The target is signal peptidase I from Lachnotalea glycerini.

Target sequence: MQDGRFDLDSSSAKDFMSFLFEKKKINKIKIIGKSMEPTIMKGEVVRFENDISNLKVGDIVLFFNKDHLTTHRICEIILNYNTKYYITRGDSENSGVEKIKEEIILGKVLL

Starting nanobody, numbered sequentially like the target: EVQLVESGGGLVQAGGSLRLSCVASGIDISDHLMAWYRQPPGNERDWVATIHEEYIRYADSVKGRFTVSRDNAKNTLYLQMNSLEPEDTATYYCWDLQEQIWGQGTLVTVSS

Folding the sequences together gives this model.
């Protein structure tokens, strides 16, 4: 069956990746950046799980921003009314900071 | 060394067809999540399609016109593009999730 039909309603890259992660077809990824050094070295293959129901400060998350995967640590969790935001940063000294919602988080890294 | 090399791009008239190839070397991609993206001139890179094993998904803009396939014996990913429109003009890239690498791209130009 190569006509592209599946049990998915999603047409976005992120939603399809989330579906595949939930199916546990993909549970490893190579880290190509240095932003998590020395905790995770460039080139290291890490495992992750798609259960993000109990994220905490200190957890390392994988999130997808359009066409880039980023692996960073949760530094702060902000609850603004009914919306939860995560402040993420890499462990290296020069890492930038992101403010993200749960909807773009694909999984939690298992160290 | 792990590499992805796209080929098959070129100039085609509207309504025409092209088949792009993405040959992987240094790694077996048969169970990897692979994707096609395209970057129109002066614009950001846009998702086209993703394949993992039997699961395939297309962006709405190409659904019904483009088909992704894979030949595991040749370690190659294909994009069959039919009914091409000028809006399909872009540099096309393949991407491997697990390795997080991109190919160099192949330019497709669709003329009216």
């Amino acid at each position: 069956m190569q006509d592209g039909r599946f049990d998915l309603d999603s047409s976005s890259a992120k939603d399809f990746m989330s579906f595949l992660f939930e199916k546990k077809k993909i549970n490893k990824i190579k880290i190509i950046g240095k932003s998590m050094e020395p905790t995770i070295m460039k080139g290291e293959v890490v495992r992750f799980e798609n259960d993000i129901s109990n994220l905490k400060v200190g957890d390392i998350v994988l999130f997808f921003n359009k066409d880039h995967l980023t692996t960073h640590r949760i530094c702060e969790i902000i609850l603004n009314y009914n919306t939860k935001y995560y402040i993420t940063r890499g462990d290296s000294e020069n890492s930038g900071v992101e403010k993200i919602k749960e909807e773009i988080i694909l999984g939690k890294v298992l160290l | 060394e792990v590499q992805l090399v796209e080929s098959g791009g070129g100039l085609v008239q509207a309504g025409g067809s092209l088949r792009l190839s993405c040959v992987a070397s240094g790694i077996d991609i048969s169970d990897h999540l692979m994707a096609w993206y395209r970057q129109p001139p002066g614009n950001e890179r846009d998702w086209v399609a993703t394949i993992h094993e039997e699961y395939i998904r297309y962006a709405d803009s190409v659904k019904g016109r483009f088909t992704v396939s894979r030949d595991n014996a040749k370690n190659t990913l294909y994009l069959q593009m039919n009914s091409l429109e000028p809006e399909d003009t872009a540099t096309y890239y393949c991407w491997d999730l697990q390795e997080q690498i991109w190919g160099q791209g192949t330019l497709v130009t669709v003329s009216s």

All structures and binding effects here are computational predictions, not experimental measurements.

What happens when the nanobody receives R57Y and Y58R in CDR2?

Result: The pair is predicted to be deleterious and is dropped. The original Arg57 lies against the target's Leu8, Ser10 and Phe16 and hydrogen-bonds to the Ser10 backbone, while Tyr58 only grazes target Ser11. Losing that hydrogen bond may matter, but the mutant cannot be placed reliably.

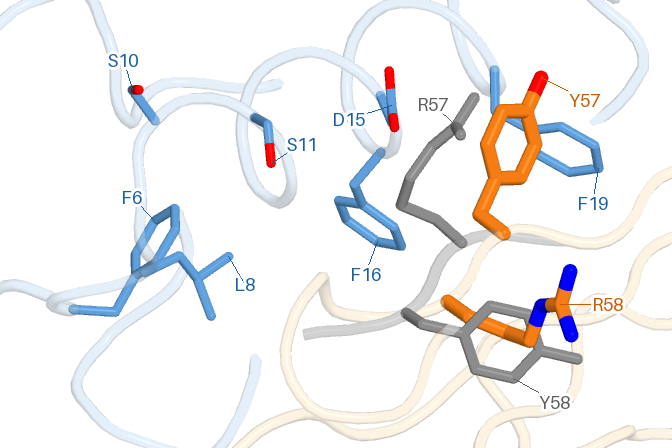
R57Y and Y58R near target Leu8, Ser10, Ser11 and Phe16, with old side chains gray, new ones orange and target residues blue. Throughout, dashed lines are the polar contacts of just the one model drawn; only those that persist from model to model count as bonds in the text.

How do T50K in CDR2 and L97I in CDR3 fare?

Result: This mutant underperforms in silico and is set aside. Thr50 rests on target Phe16, and Leu97 sits among the target's hydrophobic Met17, Phe21, Ile26, Ile29 and Leu69. A charge beside the ring or a differently branched side chain could fit poorly, though no dependable pose shows this.

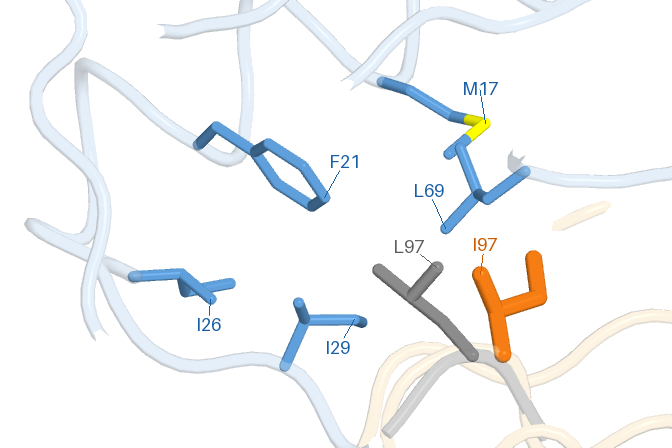
L97I with target Met17, Phe21, Ile26, Ile29 and Leu69.

What does H52Y do in CDR2?

Result: It is predicted to boost binding, giving a new best design so far. Like histidine, Tyr52 contacts the target's Leu20, Lys25 and Ile26, and it adds a hydrogen bond to the Lys25 backbone. The longer, hydroxyl-tipped ring probably reaches a partner that histidine misses.

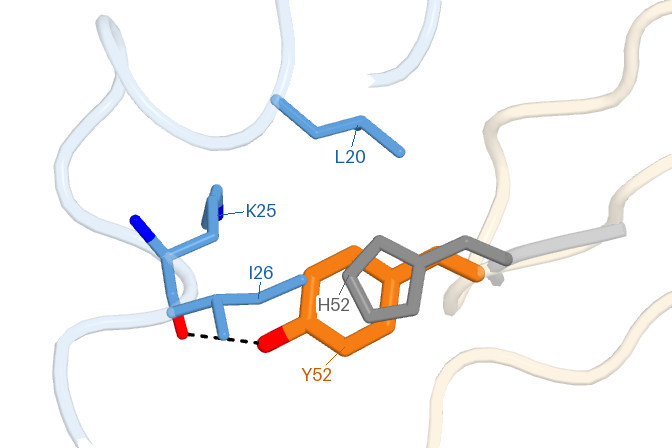
H52Y with target Leu20, Lys25 and Ile26.

With Tyr52 in place, what is the effect of E54D?

Result: The replacement is predicted to be neutral and is not kept. Neither acid makes a lasting contact with the target, so shortening this CDR2 side chain presumably changes little.

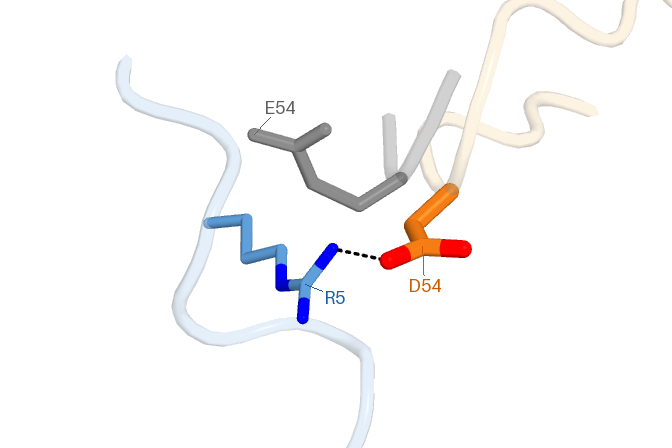
E54D near target Arg5.

What about L33M in CDR1 with I56V in CDR2?

Result: Together they are predicted to diminish binding, and both are discarded. Leu33 leans on the target's Leu20 and Ile26, whereas Ile56 just brushes target Phe16. Both replacements remain hydrophobic, and the mutant's uncertain placement leaves the loss unexplained.

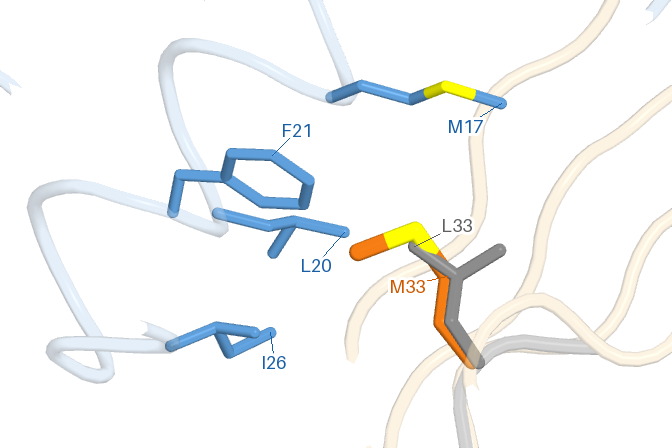
L33M with target Met17, Leu20, Phe21 and Ile26.

How does the complex respond to L33Y and L97E?

Result: The pair is predicted to destabilize it severely and is rejected. Both original leucines meet hydrophobic target side chains, including Ile26. No trustworthy pose emerges, but burying Glu97's charge there is a plausible cost, and Tyr33 may add crowding.

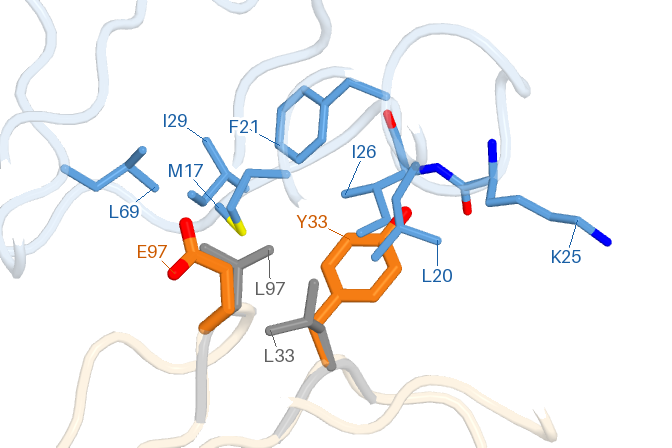
L97E and L33Y laid onto the earlier design's pose, with target Leu20, Phe21, Ile26 and Ile29.

What follows from Y55H and L97W?

Result: The mutant underperforms by a wide margin in silico and is abandoned. Tyr55 covers Phe16, Phe19 and Leu20 on a target helix. Histidine might cover less, and tryptophan might overfill the space around binder position 97; with the pose unresolved, both are guesses.

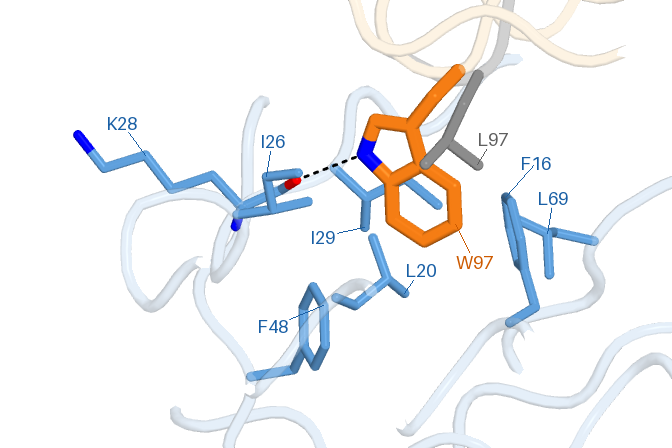
L97W with target Leu20, Ile26, Ile29, Phe48 and Leu69.

What follows from Y55E and L97F?

Result: This pair is predicted to be strongly beneficial, and the mutant becomes the best design so far. Phe97 retains leucine's partners and also reaches target Phe48, suggesting a better-filled hydrophobic pocket. Glu55 gives up the target's Phe16 and Phe19, keeps Leu20 and forms a salt bridge with Lys23. Binder Tyr52 loses its hydrogen bond to target Lys25 and, along with binder Glu53, now meets target Lys24. This comparison cannot divide the credit between the replacements.

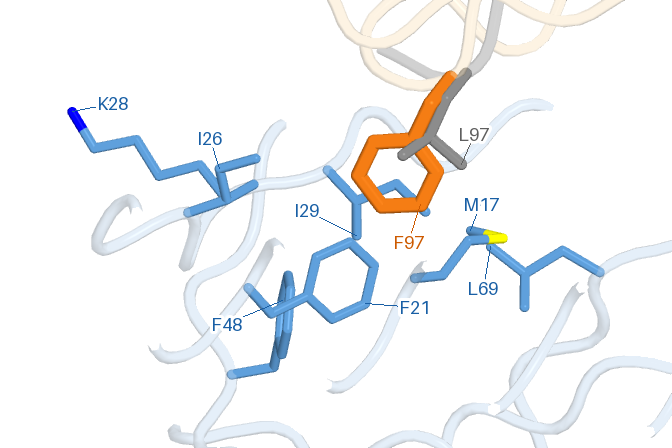
L97F with target Phe21, Ile29, Phe48 and Leu69.

Building on that design, what do R57Q and Q98F do?

Result: They are predicted to stabilize the complex, and both join the best design so far. Gln57 touches target Phe16, as arginine does. Phe98 preserves the backbone-to-backbone hydrogen bond with target Lys30 and lays its ring against the target's Lys28, Ile29, Lys30 and Val45. That added packing on the strands may explain the gain, although neither replacement is tested alone.

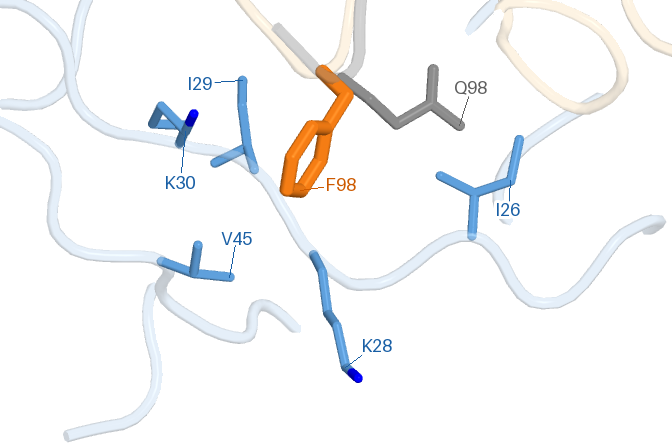
Q98F with target Lys28, Ile29, Lys30 and Val45.

What does F97L do by itself?

Result: A large drop in binding is predicted, so Phe97 stays. Leucine holds the target's Phe21 and Leu69 and touches Met17 and Ile26, but loses Ile29 and Phe48. The nanobody shifts, breaking the salt bridge from its Glu55 to target Lys23. The ring appears to anchor the pose by reaching the strand side of the pocket.

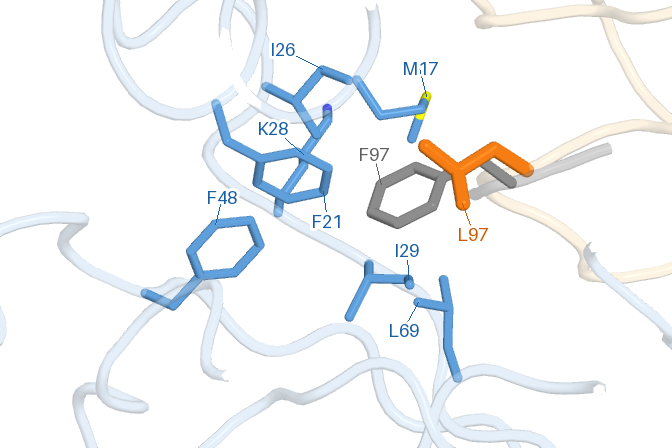
F97L with target Phe21, Ile26, Ile29, Phe48 and Leu69.

How do E54G and F97T compare with the best design so far?

Result: They are predicted to be highly deleterious and are not adopted. Glu54 by now forms a salt bridge with target Lys24, which glycine cannot make, and threonine is much smaller than the pocket-filling Phe97. Either loss could contribute, but the mutant has no reliable pose.

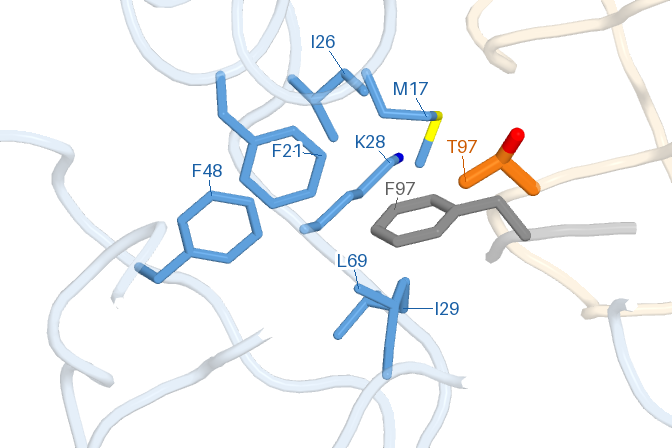
F97T with target Phe21, Ile29, Phe48 and Leu69.

What is the effect of E54D with I56S?

Result: Predicted binding is essentially unchanged, and the pair is not carried forward. Asp54 maintains the salt bridge to target Lys24, and Ser56, like isoleucine, only skims target Phe16. Either acid seems to serve at binder position 54.

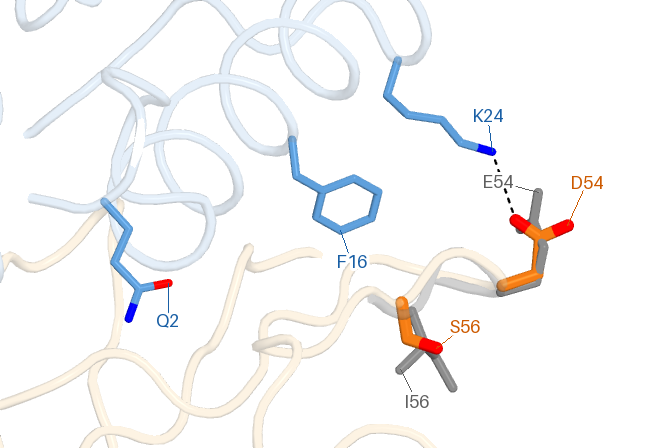
E54D and I56S with target Phe16 and Lys24.

What does the charge reversal E55K do?

Result: It is predicted to diminish binding sharply, so Glu55 remains. Glutamate contacts the target's Leu20 and Lys24 and pairs with Lys23; lysine merely grazes target Phe16. The pose moves, and binder Glu53 and Glu54 both lose target Lys24. Repulsion from the target's lysines is the likely cause.

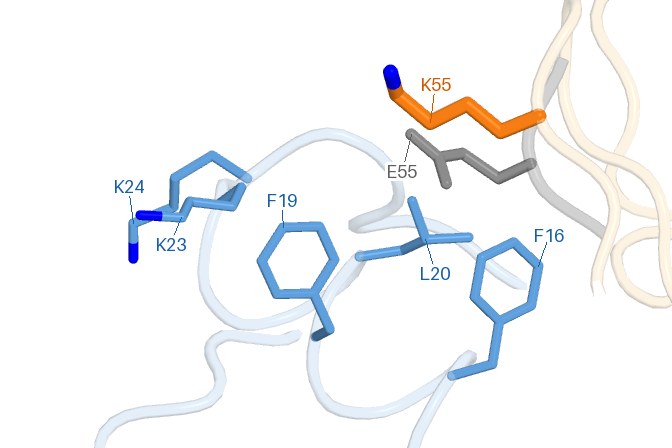
E55K with target Phe16, Leu20, Lys23 and Lys24.

How do Y52Q and E55R perform together?

Result: In silico the mutant underperforms greatly, and it is dropped. In a displaced pose, Gln52 trades tyrosine's target partners, Leu20, Lys24 and Ile26, for Phe19. Arg55 finds a salt bridge with target Glu22 and a hydrogen bond to the Phe19 backbone, but binder Leu33, Arg45 and Trp47 lose contacts. The new polar links apparently do not make up for the lost fit.

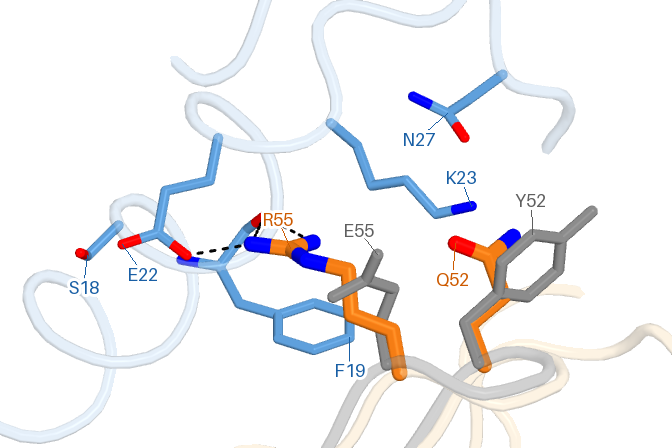
E55R and Y52Q, with the old binder laid onto the new pose, near target Phe19, Glu22 and Lys23.

What happens with E55Y?

Result: The replacement is predicted to be neutral, and Glu55 is retained. Tyrosine spreads over the target's Phe16, Phe19, Leu20, Lys23 and Lys24, while the salt bridges from binder positions 54 and 55 disappear. Broader packing seems to offset the lost charge pairs. Together with F97L, this points to Phe97 as the main source of the gain from Y55E and L97F.

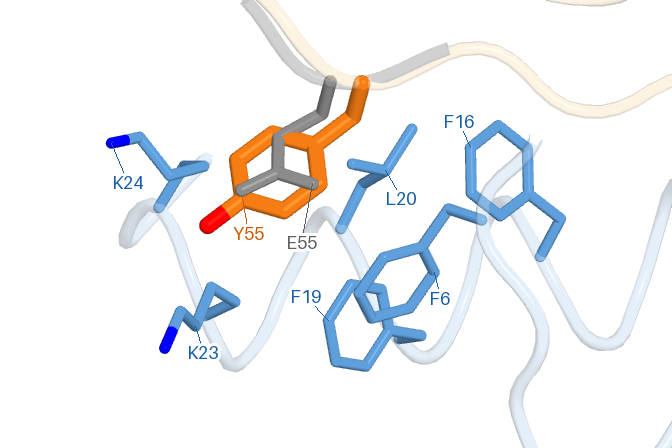
E55Y with target Phe16, Phe19, Leu20, Lys23 and Lys24.

What does F97T do alone?

Result: It is predicted to destabilize the complex greatly and is discarded. Threonine touches only target Met17, giving up Phe21, Ile29, Phe48 and Leu69. Neighboring binder Phe98 also loses the target's Lys28 and Val45 and its backbone hydrogen bond to Lys30. Filling the pocket thus seems to hold CDR3 against the strand.

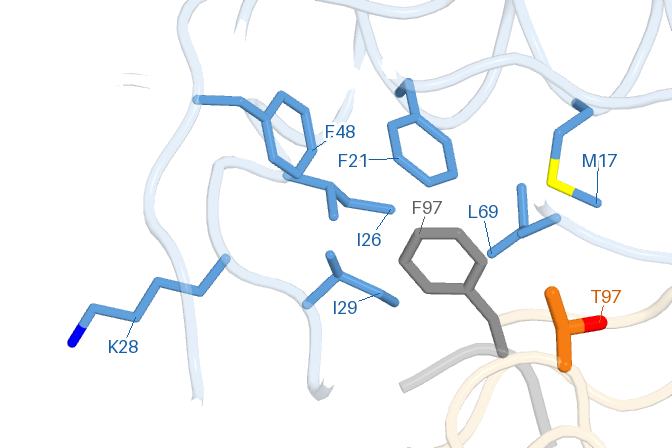
F97T with target Met17, Phe21, Ile29, Phe48 and Leu69.

How do Y52R and Q57N fare?

Result: The prediction is strongly deleterious, and neither is kept. Arg52 retains target Ile26 but loses Leu20 and Lys24, while Asn57 still touches target Phe16. The pose shifts, separating binder Glu54 from target Lys24 and bringing binder Glu44 near the like-charged target Asp7. A positive charge beside the target's lysines is a suspect, though it is not isolated.

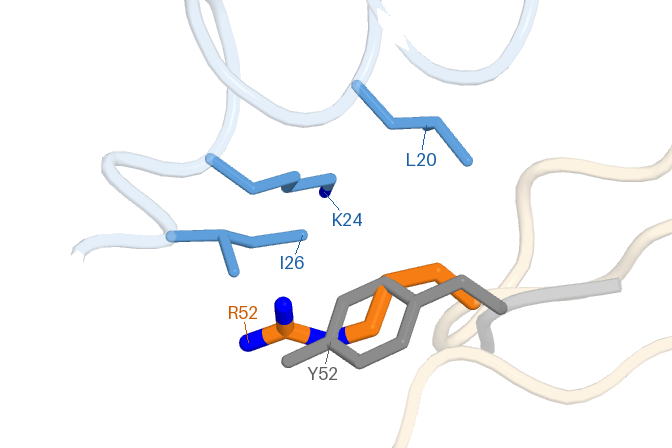
Y52R with target Leu20, Lys24 and Ile26.

What comes of L33F and Y58T?

Result: The pair is predicted to diminish binding substantially and is set aside. Phe33 adds the target's Phe21 and Ile26 to leucine's partners, Met17 and Leu20. Thr58 brushes target Leu8, where tyrosine has no stable contact. These added contacts do not explain the loss.

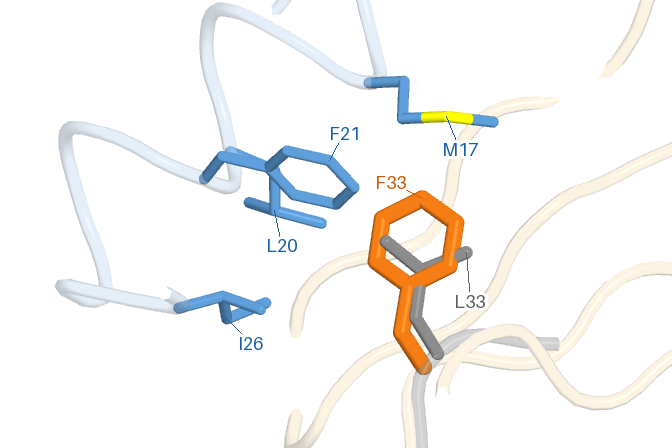
L33F with target Met17, Leu20, Phe21 and Ile26.

The best design overall carries H52Y, Y55E, R57Q, L97F and Q98F. It far outperforms the starting nanobody in silico, and its interface is predicted with confidence.

Its sequence: EVQLVESGGGLVQAGGSLRLSCVASGIDISDHLMAWYRQPPGNERDWVATIYEEEIQYADSVKGRFTVSRDNAKNTLYLQMNSLEPEDTATYYCWDFFEQIWGQGTLVTVSS

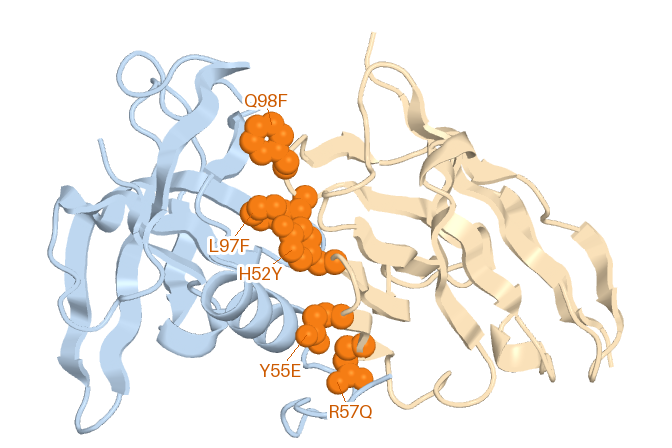
The whole final complex, with the target pale blue, the binder pale orange and side chains that differ from the start as orange spheres.

For this target, the predictions favor above all phenylalanine at binder position 97, filling the pocket of target Phe21, Ile29, Phe48 and Leu69. Leucine and threonine do much worse, and the mutants carrying isoleucine, glutamate or tryptophan there, each with a second replacement, also lose ground. Next to it, binder Phe98, introduced together with Gln57, covers the target's strands and keeps the backbone hydrogen bond to Lys30.

In CDR2, the predictions favor tyrosine at 52 against target Leu20 and Ile26, either acid at 54 facing target Lys24, and glutamate or tyrosine at 55 beside target Lys23. They argue against positive charge near these lysines, most clearly at binder position 55. Leucine remains the choice at binder position 33, although its alternatives are only tested in pairs.